Editing a minibinder against a putative secreted protein from Amblyomma triste

The starting design is an 83-residue, three-helix minibinder that sits on a loop-rich face of its target, a putative secreted protein from Amblyomma triste.

Starting design: MREASNNPEFRRVRAEFERAFRRFVRRELRRIRTLGQGIRAFGEFARRFVARNRRRGTPDQFRSIVLYFHREFIPLVLELLAQ

Target: MASWKTSQWPFFIFILSSPCVLCDEAERSSEKFLQRTDPIFLVGFTSDSIPYVSCIRSTAVTHRSTAVNQPGGLTVRTIQYKEDKDNSGVWEWHSVEVSFTTTNDKGTTSSLSIRDITPLPDEYSAYLGTFPVVYESGECLIIGDGFLNDEGKQRCMAWGFEEEYTSLPDDCQKRYQEKCIEGWKVDDYLLSGCT

The predicted pose of the binder on its target:
């Protein structure tokens, strides 16, 4: 009697050979960018309603979610900015805590919820809420306001690292140009006094 | 107004910027076809003014002037483009 019927052979191979090959790609969410301890900067934006603020940055992560039970990641960061509230030429530093909660859809971040922990004045309420993620990578995060114009573009904010003030990485720049209303780049005279 | 707004030289530079801004708007506004084009045009205008006048104010003072008139300019562009 032949004892080498191999009908059970395929089941063992399939069971043992199913590692999650795509897990690294699922970890490219906005949550990973926001949870980095590196300073991040507002390096690009569509500038049609900016109040008297400048030097917008985040140099500290004060909390990172380790809980798997939350819908998306939770990150708390300190946001720093200068403000000339009276338009007097006198700029003061401010620091606020802001929470970021990601919503993932099919392994990529679809939206970002931004909430103040330090209460912000009402004039800044437009920067709080739930916003679509336009593009995410290890080197930039681009969020939109969700209001598409006739060209299918929206107002955006691009966050990145300090060297990206001069140029975004090629993939980030390409996606910004495709999806975002063209913005105001910060010139050297606007960057003076941010350090 | 704060102490910087009471500085006579800051007041003069701001008034000069305002007059230059009004000329810029008269010359350039109706040539603008997109919001991005408008933002670039204002940025070039502001950069040239600051460069010519850099010894007459601090970076913080120029930042205040530029951002004030940026906010004045954007609604003009949006109104133009809505037609």
């Amino acid at each position: 009697m032949a004892s080498w019927k191999t009908s059970q052979w395929p089941f063992f191979i399939f069971i043992l050979s199913s590692p999650c090959v795509l897990c690294d790609e699922a970890e490219r969410s906005s949550e990973k960018f926001l949870q980095r301890t590196d300073p991040i900067f507002l390096v690009g934006f569509t500038s049609d309603s900016i109040p008297y603020v400048s030097c917008i940055r985040s140099t500290a992560v004060t909390h990172r979610s380790t809980a798997v039970n939350q819908p998306g990641g939770l990150t708390v960061r300190t946001i720093q900015y200068k403000e000339d509230k009276d338009n007097s030429g006198v700029w003061e530093w401010h620091s606020v805590e802001v929470s970021f909660t990601t919503t993932n859809d099919k392994g990529t971040t679809s939206s970002l919820s931004i909430r103040d922990i330090t209460p912000l004045p009402d004039e800044y309420s437009a920067y709080l809420g739930t916003f679509p993620v336009v593009y995410e990578s290890g080197e930039c995060l681009i969020i939109g306001d969700g209001f598409l114009n006739d060209e299918g573009k929206q107002r955006c904010m691009a966050w990145g690292f300090e060297e990206e003030y001069t140029s975004l990485p090629d993939d980030c720049q390409k996606r910004y140009q495709e999806k975002c209303i063209e913005g105001w780049k910060v010139d050297d005279y606007l960057l003076s006094g941010c350090t | 107004m704060r102490e910087a707004s009471n500085n006579p030289e800051f007041r003069r530079v701001r008034a000069e910027f305002e007059r230059a801004f009004r000329r810029f708007v008269r010359r350039e506004l109706r040539r603008i076809r997109t919001l991005g084009q408008g933002i670039r045009a204002f940025g070039e205008f502001a950069r040239r003014f600051v460069a010519r006048n850099r010894r007459r104010g601090t970076p913080d003072q120029f930042r205040s002037i530029v951002l004030y008139f940026h906010r004045e300019f954007i609604p003009l562009v949006l109104e133009l483009l809505a037609q």

Helix 3 makes most of the contacts. Its Asp60, Arg63, Ser64 and Leu67 gather around target Trp91, while its Tyr68 and Arg71 lean on target Tyr52. Helix 2 adds salt bridges to target Glu182 and Asp187, and helix 1 touches target Ser88. All structures and binding outcomes here come from computation, not measurement. Every edit is to the binder, and each mutant is built on and compared with the running best, initially the starting design.

1. Q: What do p.Arg63Lys and p.Leu67Ile, both in helix 3, do together? A: Predicted affinity rises sharply, and this mutant becomes the running best. Lys63 keeps arginine's hydrogen bonds to target Ser54 and the Ser192 backbone, gives up one to the target Leu190 backbone, and packs against Ser54. Where leucine touched target Trp91, Ile67 also reaches target Tyr52 and Leu190. Isoleucine may fit this hydrophobic patch better, but the gain belongs to the pair.

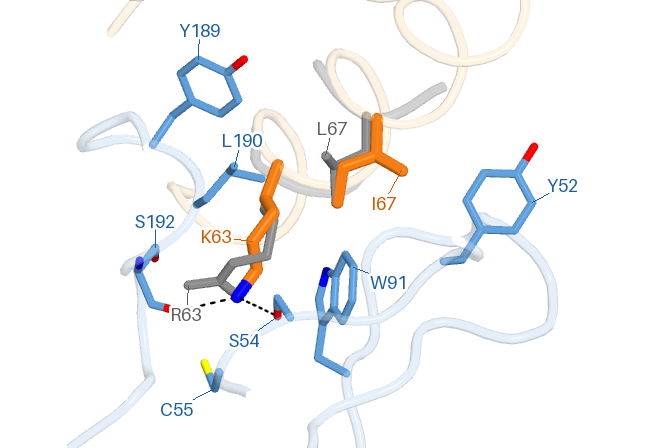
Edits p.Arg63Lys and p.Leu67Ile near target Tyr52, Ser54, Trp91 and Leu190, with old side chains gray, new ones orange and target residues blue. These views use one predicted model apiece and draw its polar contacts as dashes; the text follows the consensus of the predictions, so the two can differ.

2. Q: How does p.Phe10Met in helix 1 fare with p.Ile39Asn in helix 2? A: The pair is predicted to be beneficial and is carried forward. Met10 gives up phenylalanine's contact with target Ser88. Ile39 only grazed target Thr46, Glu182 and Gly183, whereas Asn39 rests on target Trp184. Elsewhere, binder Thr34 gains a hydrogen bond to target Glu182, and target Tyr189 trades binder Arg47 for Ile67. Either edit could be responsible.

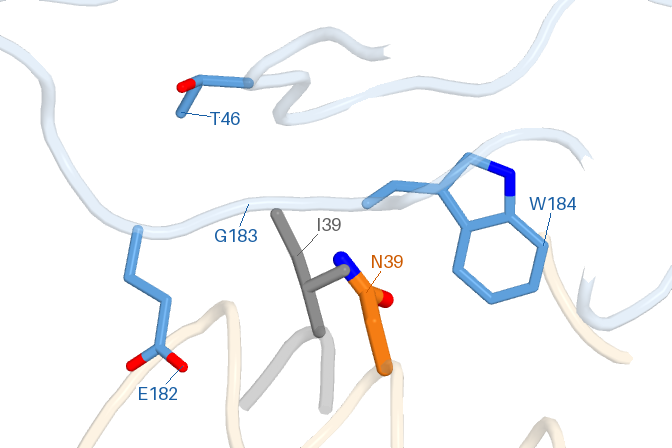
Edit p.Ile39Asn beside target Thr46, Glu182, Gly183 and Trp184.

3. Q: What follows from p.Asn39Asp with p.Ile67Trp? A: This mutant underperforms in silico. Asp39 stays on target Trp184 and adds hydrogen bonds to the target backbone at Trp184 and Lys185. Trp67 exchanges target Tyr189 for Trp184, while binder His70 and Arg71 both leave target Ile50. The bulky indole may disturb neighbouring packing by more than the new bonds repay.

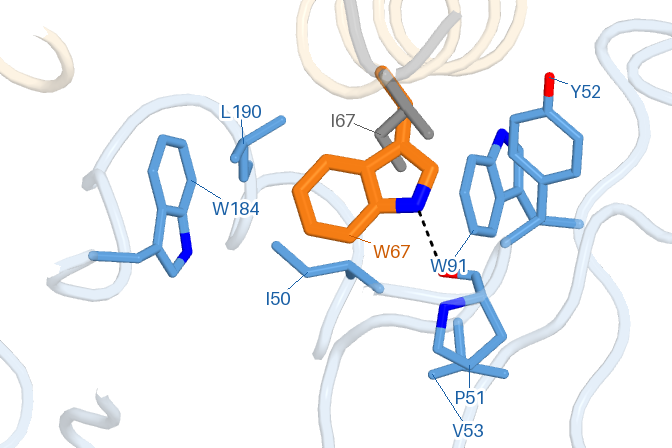
Edit p.Ile67Trp among target Ile50, Tyr52, Trp91 and Trp184.

4. Q: What about p.Arg14Leu in helix 1 with p.Ile67Glu? A: The combination is predicted to be severely damaging, and no reliable binding arrangement emerges. Arg14 had a hydrogen bond to target Asn87, and Ile67 lay among target Tyr52, Trp91, Tyr189 and Leu190. Burying a carboxylate there is probably costly, although the other edit may contribute.

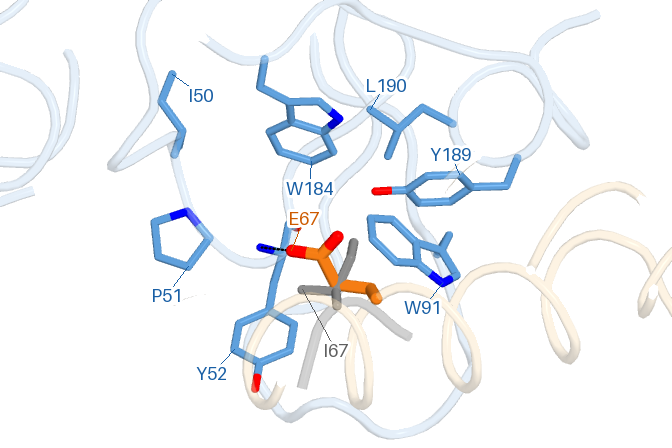
Edit p.Ile67Glu with target Tyr52, Trp91, Tyr189 and Leu190.

5. Q: How does the binder take p.Asn39Trp plus p.Ser64Leu in helix 3? A: Predicted affinity falls steeply, leaving the binder's placement uncertain. Ser64 had hydrogen bonds to target Asp84, Trp91 and the Gly89 backbone, which a leucine side chain cannot make. Tryptophan may also be too large where Asn39 met target Trp184.

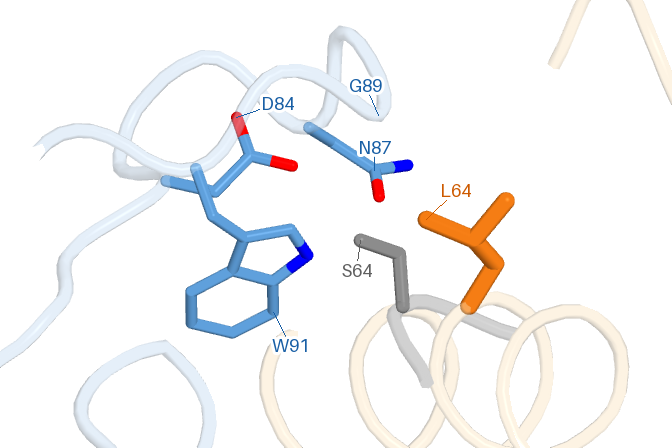
Edit p.Ser64Leu near target Asp84, Asn87, Gly89 and Trp91.

6. Q: What does reversing a helix 2 charge with p.Arg47Glu do? A: It is expected to hurt. Arg47 formed a salt bridge with target Asp188, but Glu47 finds no lasting partner, plausibly because the acids repel. The binder shifts, losing the contacts of its Thr34 with target Glu182 and its Ile67 with target Tyr189.

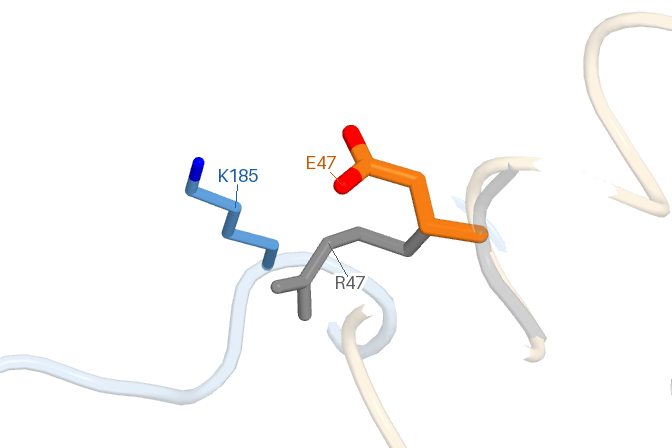
Edit p.Arg47Glu near target Lys185, with the old binder laid onto the new pose.

7. Q: What happens with p.Lys63Ile alone? A: It is predicted to be strongly deleterious, and the complex cannot be modelled with confidence. Lys63 laid its carbon chain against target Trp91 and Leu190 while hydrogen-bonding to target Ser54 and the Ser192 backbone. Isoleucine is shorter, branched and without a polar tip, which suggests that hydrophobic bulk is not enough here.

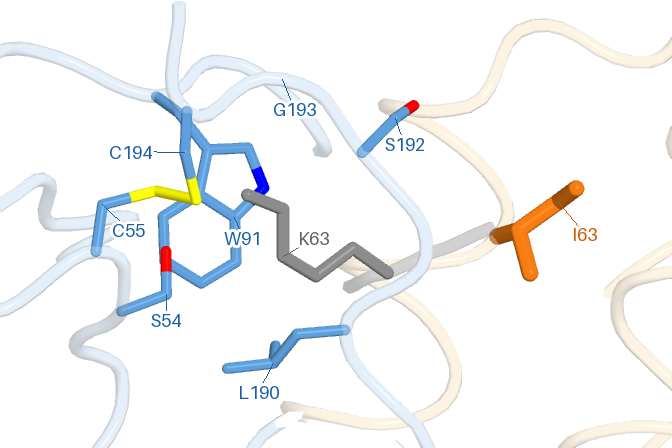
Edit p.Lys63Ile near target Ser54, Trp91 and Ser192, with the mutant laid onto the earlier pose.

8. Q: How do p.Arg47Lys and p.Lys63Thr perform? A: Predicted affinity falls. Lys47 keeps the positive charge but only brushes target Asp188, arginine's salt-bridge partner. Thr63 still touches target Trp91 and hydrogen-bonds to the target Tyr189 backbone, but the bonds to target Ser54 and Ser192 are gone. Its hydroxyl may partly compensate for its short reach.

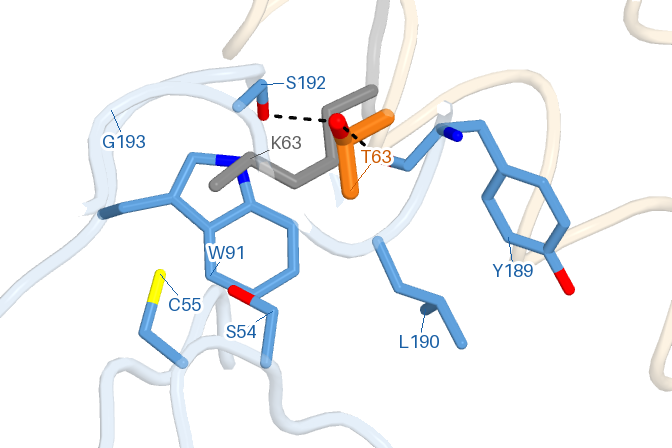
Edit p.Lys63Thr beside target Ser54, Trp91, Tyr189 and Ser192.

9. Q: What comes of adding a side chain to helix 2 with p.Gly43Glu? A: The edit is predicted to be damaging. Gly43 had no consistent contact, while Glu43 lies against target Trp184. The binder moves, bringing its Asn39 to target Asp48 and Ser49, but parting its Arg14 from target Asn87 and its Thr34 and Arg40 from target Glu182. Making room for glutamate seems to cost more than it returns.

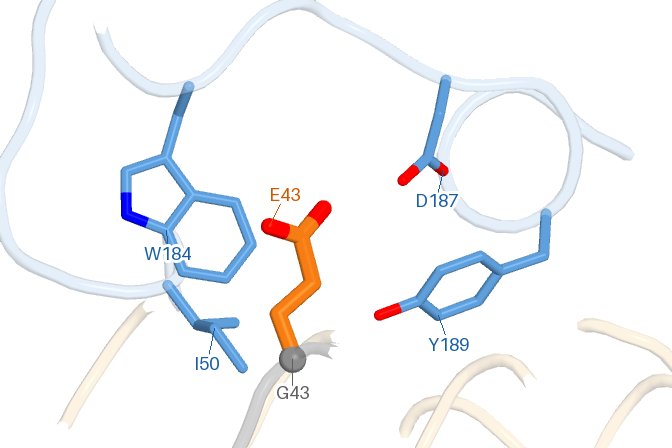
Edit p.Gly43Glu near target Trp184, Asp187 and Tyr189, with the old binder laid onto the new pose.

10. Q: What is the effect of p.Lys63Met? A: The mutant underperforms badly in silico. Methionine is long and flexible like lysine and touches target Trp91 and Leu191, but it makes neither of lysine's hydrogen bonds. The binder repositions and sheds contacts with target Glu182, Trp184 and Tyr189. Lysine's amino group may therefore help hold the interface in place.

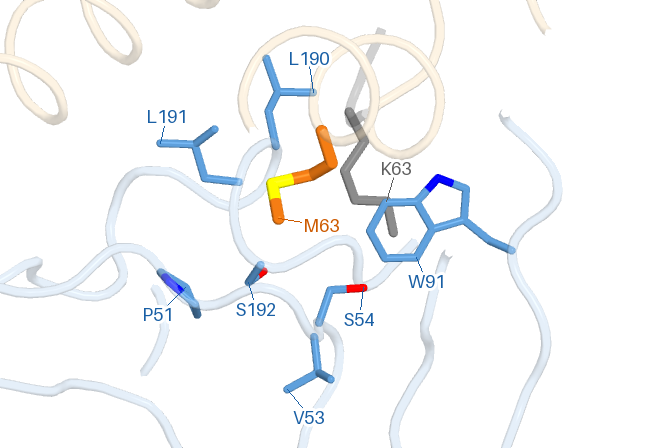
Edit p.Lys63Met among target Ser54, Trp91, Leu190 and Leu191.

11. Q: Where does p.Lys63Leu lead when joined by p.His70Trp, also in helix 3? A: The pair is expected to hurt greatly. Leu63 retains packing with target Trp91 and Leu190 but no hydrogen bonds. Trp70 keeps histidine's contacts with target Ile50 and Trp184, yet both it and binder Ile67 lose target Tyr189, which binder Arg47 picks up. Losses at either site could matter.

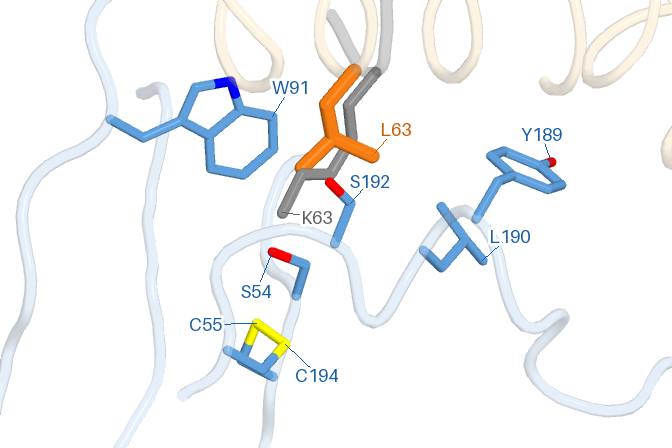
Edit p.Lys63Leu with target Ser54, Trp91, Leu190 and Ser192.

12. Q: How about p.Lys63Ala with p.Arg71Met, further along helix 3? A: Predicted affinity falls sharply, with no trustworthy model of the complex. Alanine lacks lysine's reach and polar end. Methionine cannot reproduce the hydrogen bond from Arg71 to the target Ile50 backbone. Removing both polar attachments is a plausible cause.

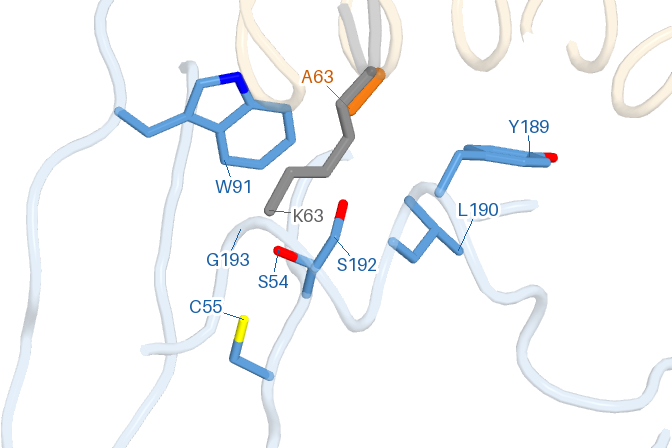
Edit p.Lys63Ala near target Ser54, Trp91, Leu190 and Ser192.

13. Q: What do two aromatics bring, p.Thr34Tyr in a loop and p.Arg71Trp? A: They are predicted to be highly deleterious. Tyr34 loses threonine's hydrogen bond to target Glu182, and Trp71 keeps target Tyr52 but lets go of Ile50. The binder settles differently, gaining contacts with target Tyr52, Ser88 and Tyr189 but breaking salt bridges to target Glu182 and Lys82. The new packing apparently cannot replace the polar links.

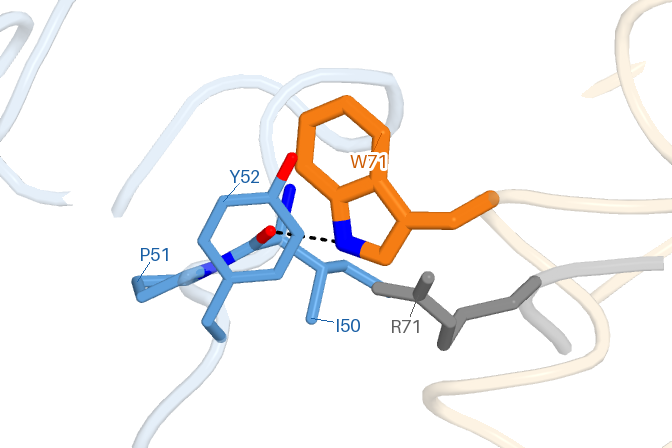
Edit p.Arg71Trp beside target Ile50, Pro51 and Tyr52.

14. Q: How does p.Ile67Arg do by itself? A: It is predicted to be very damaging, and no dependable bound position is found. A long, charged side chain replaces one that nestled among target Tyr52, Trp91, Tyr189 and Leu190. Taken with the glutamate mutant, this suggests that the patch disfavors charge of either sign.

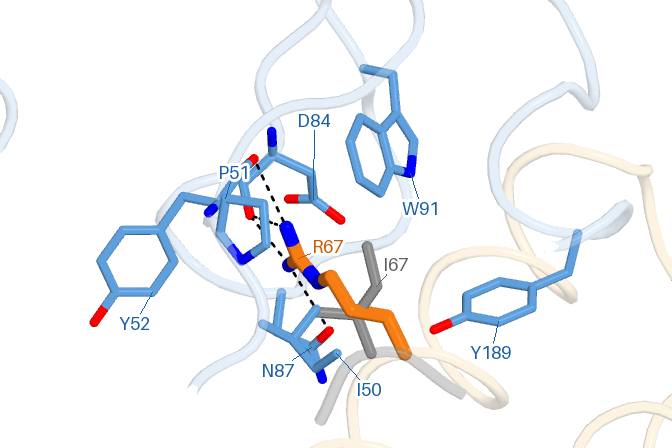
Edit p.Ile67Arg among target Ile50, Tyr52, Trp91 and Tyr189.

15. Q: What results from the conservative helix 3 pair p.Lys63Arg and p.Tyr68Phe? A: The mutant underperforms in silico by a wide margin. Arg63 hydrogen-bonds to the target backbone at Leu190 and Ser192, but lacks lysine's bond to target Ser54 and its packing with Leu190. Phe68 touches target Asn87, as tyrosine did. The visible changes lie at position 63, though the missing tyrosine hydroxyl cannot be ruled out.

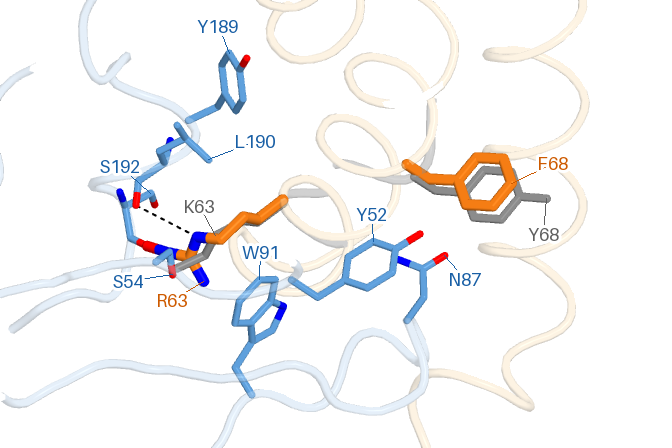
Edits p.Lys63Arg and p.Tyr68Phe with target Ser54, Asn87, Trp91 and Leu190.

16. Q: What happens when p.Arg14Ala accompanies p.Arg71Leu? A: Together they are expected to hurt. Ala14 drops the hydrogen bond to target Asn87, and binder Ser64 and Tyr68 lose that residue too. Leu71 stays on target Tyr52 without arginine's packing and hydrogen bond at target Ile50. The hold on both target loops probably loosens.

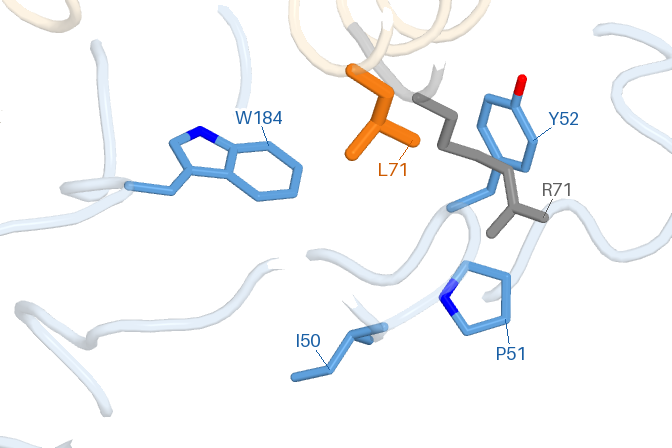
Edit p.Arg71Leu near target Ile50, Pro51, Tyr52 and Trp184.

17. Q: What does p.Glu3Phe do in the N-terminal loop? A: It is predicted to be advantageous and joins the running best. Glu3 had no stable contact, whereas Phe3 lies against target Ser88 and Gly89. Binder Ala4 gains a backbone-to-backbone hydrogen bond with target Ser88, although binder Arg14 loses its bond to target Asn87. The flat ring may suit these small residues and draw the terminus alongside them.

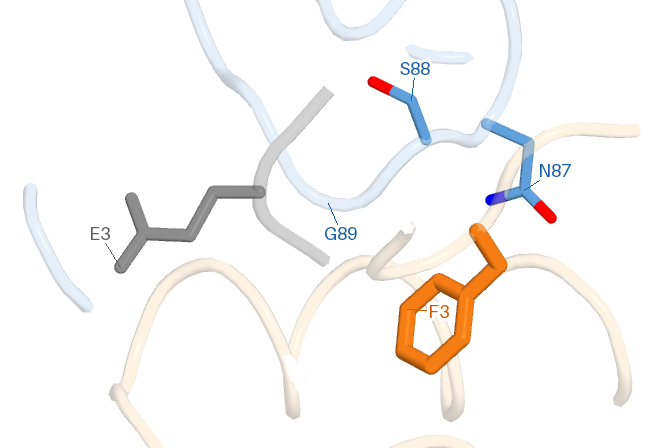
Edit p.Glu3Phe by target Asn87, Ser88 and Gly89, with the old binder laid onto the new pose.

The best design overall is mutant 17, which carries p.Glu3Phe, p.Phe10Met, p.Ile39Asn, p.Arg63Lys and p.Leu67Ile. It far outperforms the starting design in silico, and its interface is predicted with confidence.

Final design: MRFASNNPEMRRVRAEFERAFRRFVRRELRRIRTLGQGNRAFGEFARRFVARNRRRGTPDQFKSIVIYFHREFIPLVLELLAQ

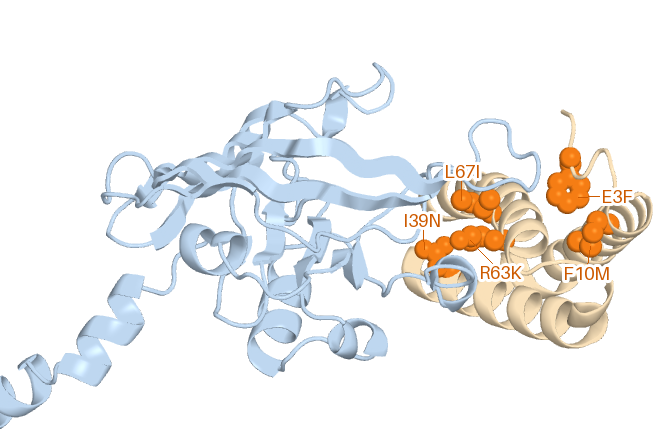
The whole final complex, with the target pale blue, the binder pale orange and side chains that differ from the start as orange spheres.

For this target, the predictions favor an interface carried by helix 3. Binder position 63 wants lysine, which combines packing on target Trp91 with hydrogen bonds to target Ser54 and Ser192; every mutant replacing it fares worse. Position 67 wants a compact hydrophobic side chain such as isoleucine among target Tyr52, Trp91 and Tyr189. Small, polar Ser64 and long, hydrogen-bonding Arg71 also look worth keeping, though they are changed only in pairs. Binder Asp60, salt-bridged to target Lys82, is untested.

Around that core, the predictions favor binder Arg47 facing target Asp188, glycine over glutamate at position 43, and Phe3 against target Ser88 and Gly89. Binder Met10 and Asn39 are supported only together. The changes to avoid are charge, and probably great bulk, at position 67, nonpolar side chains at 63, and glutamate at 43 or 47.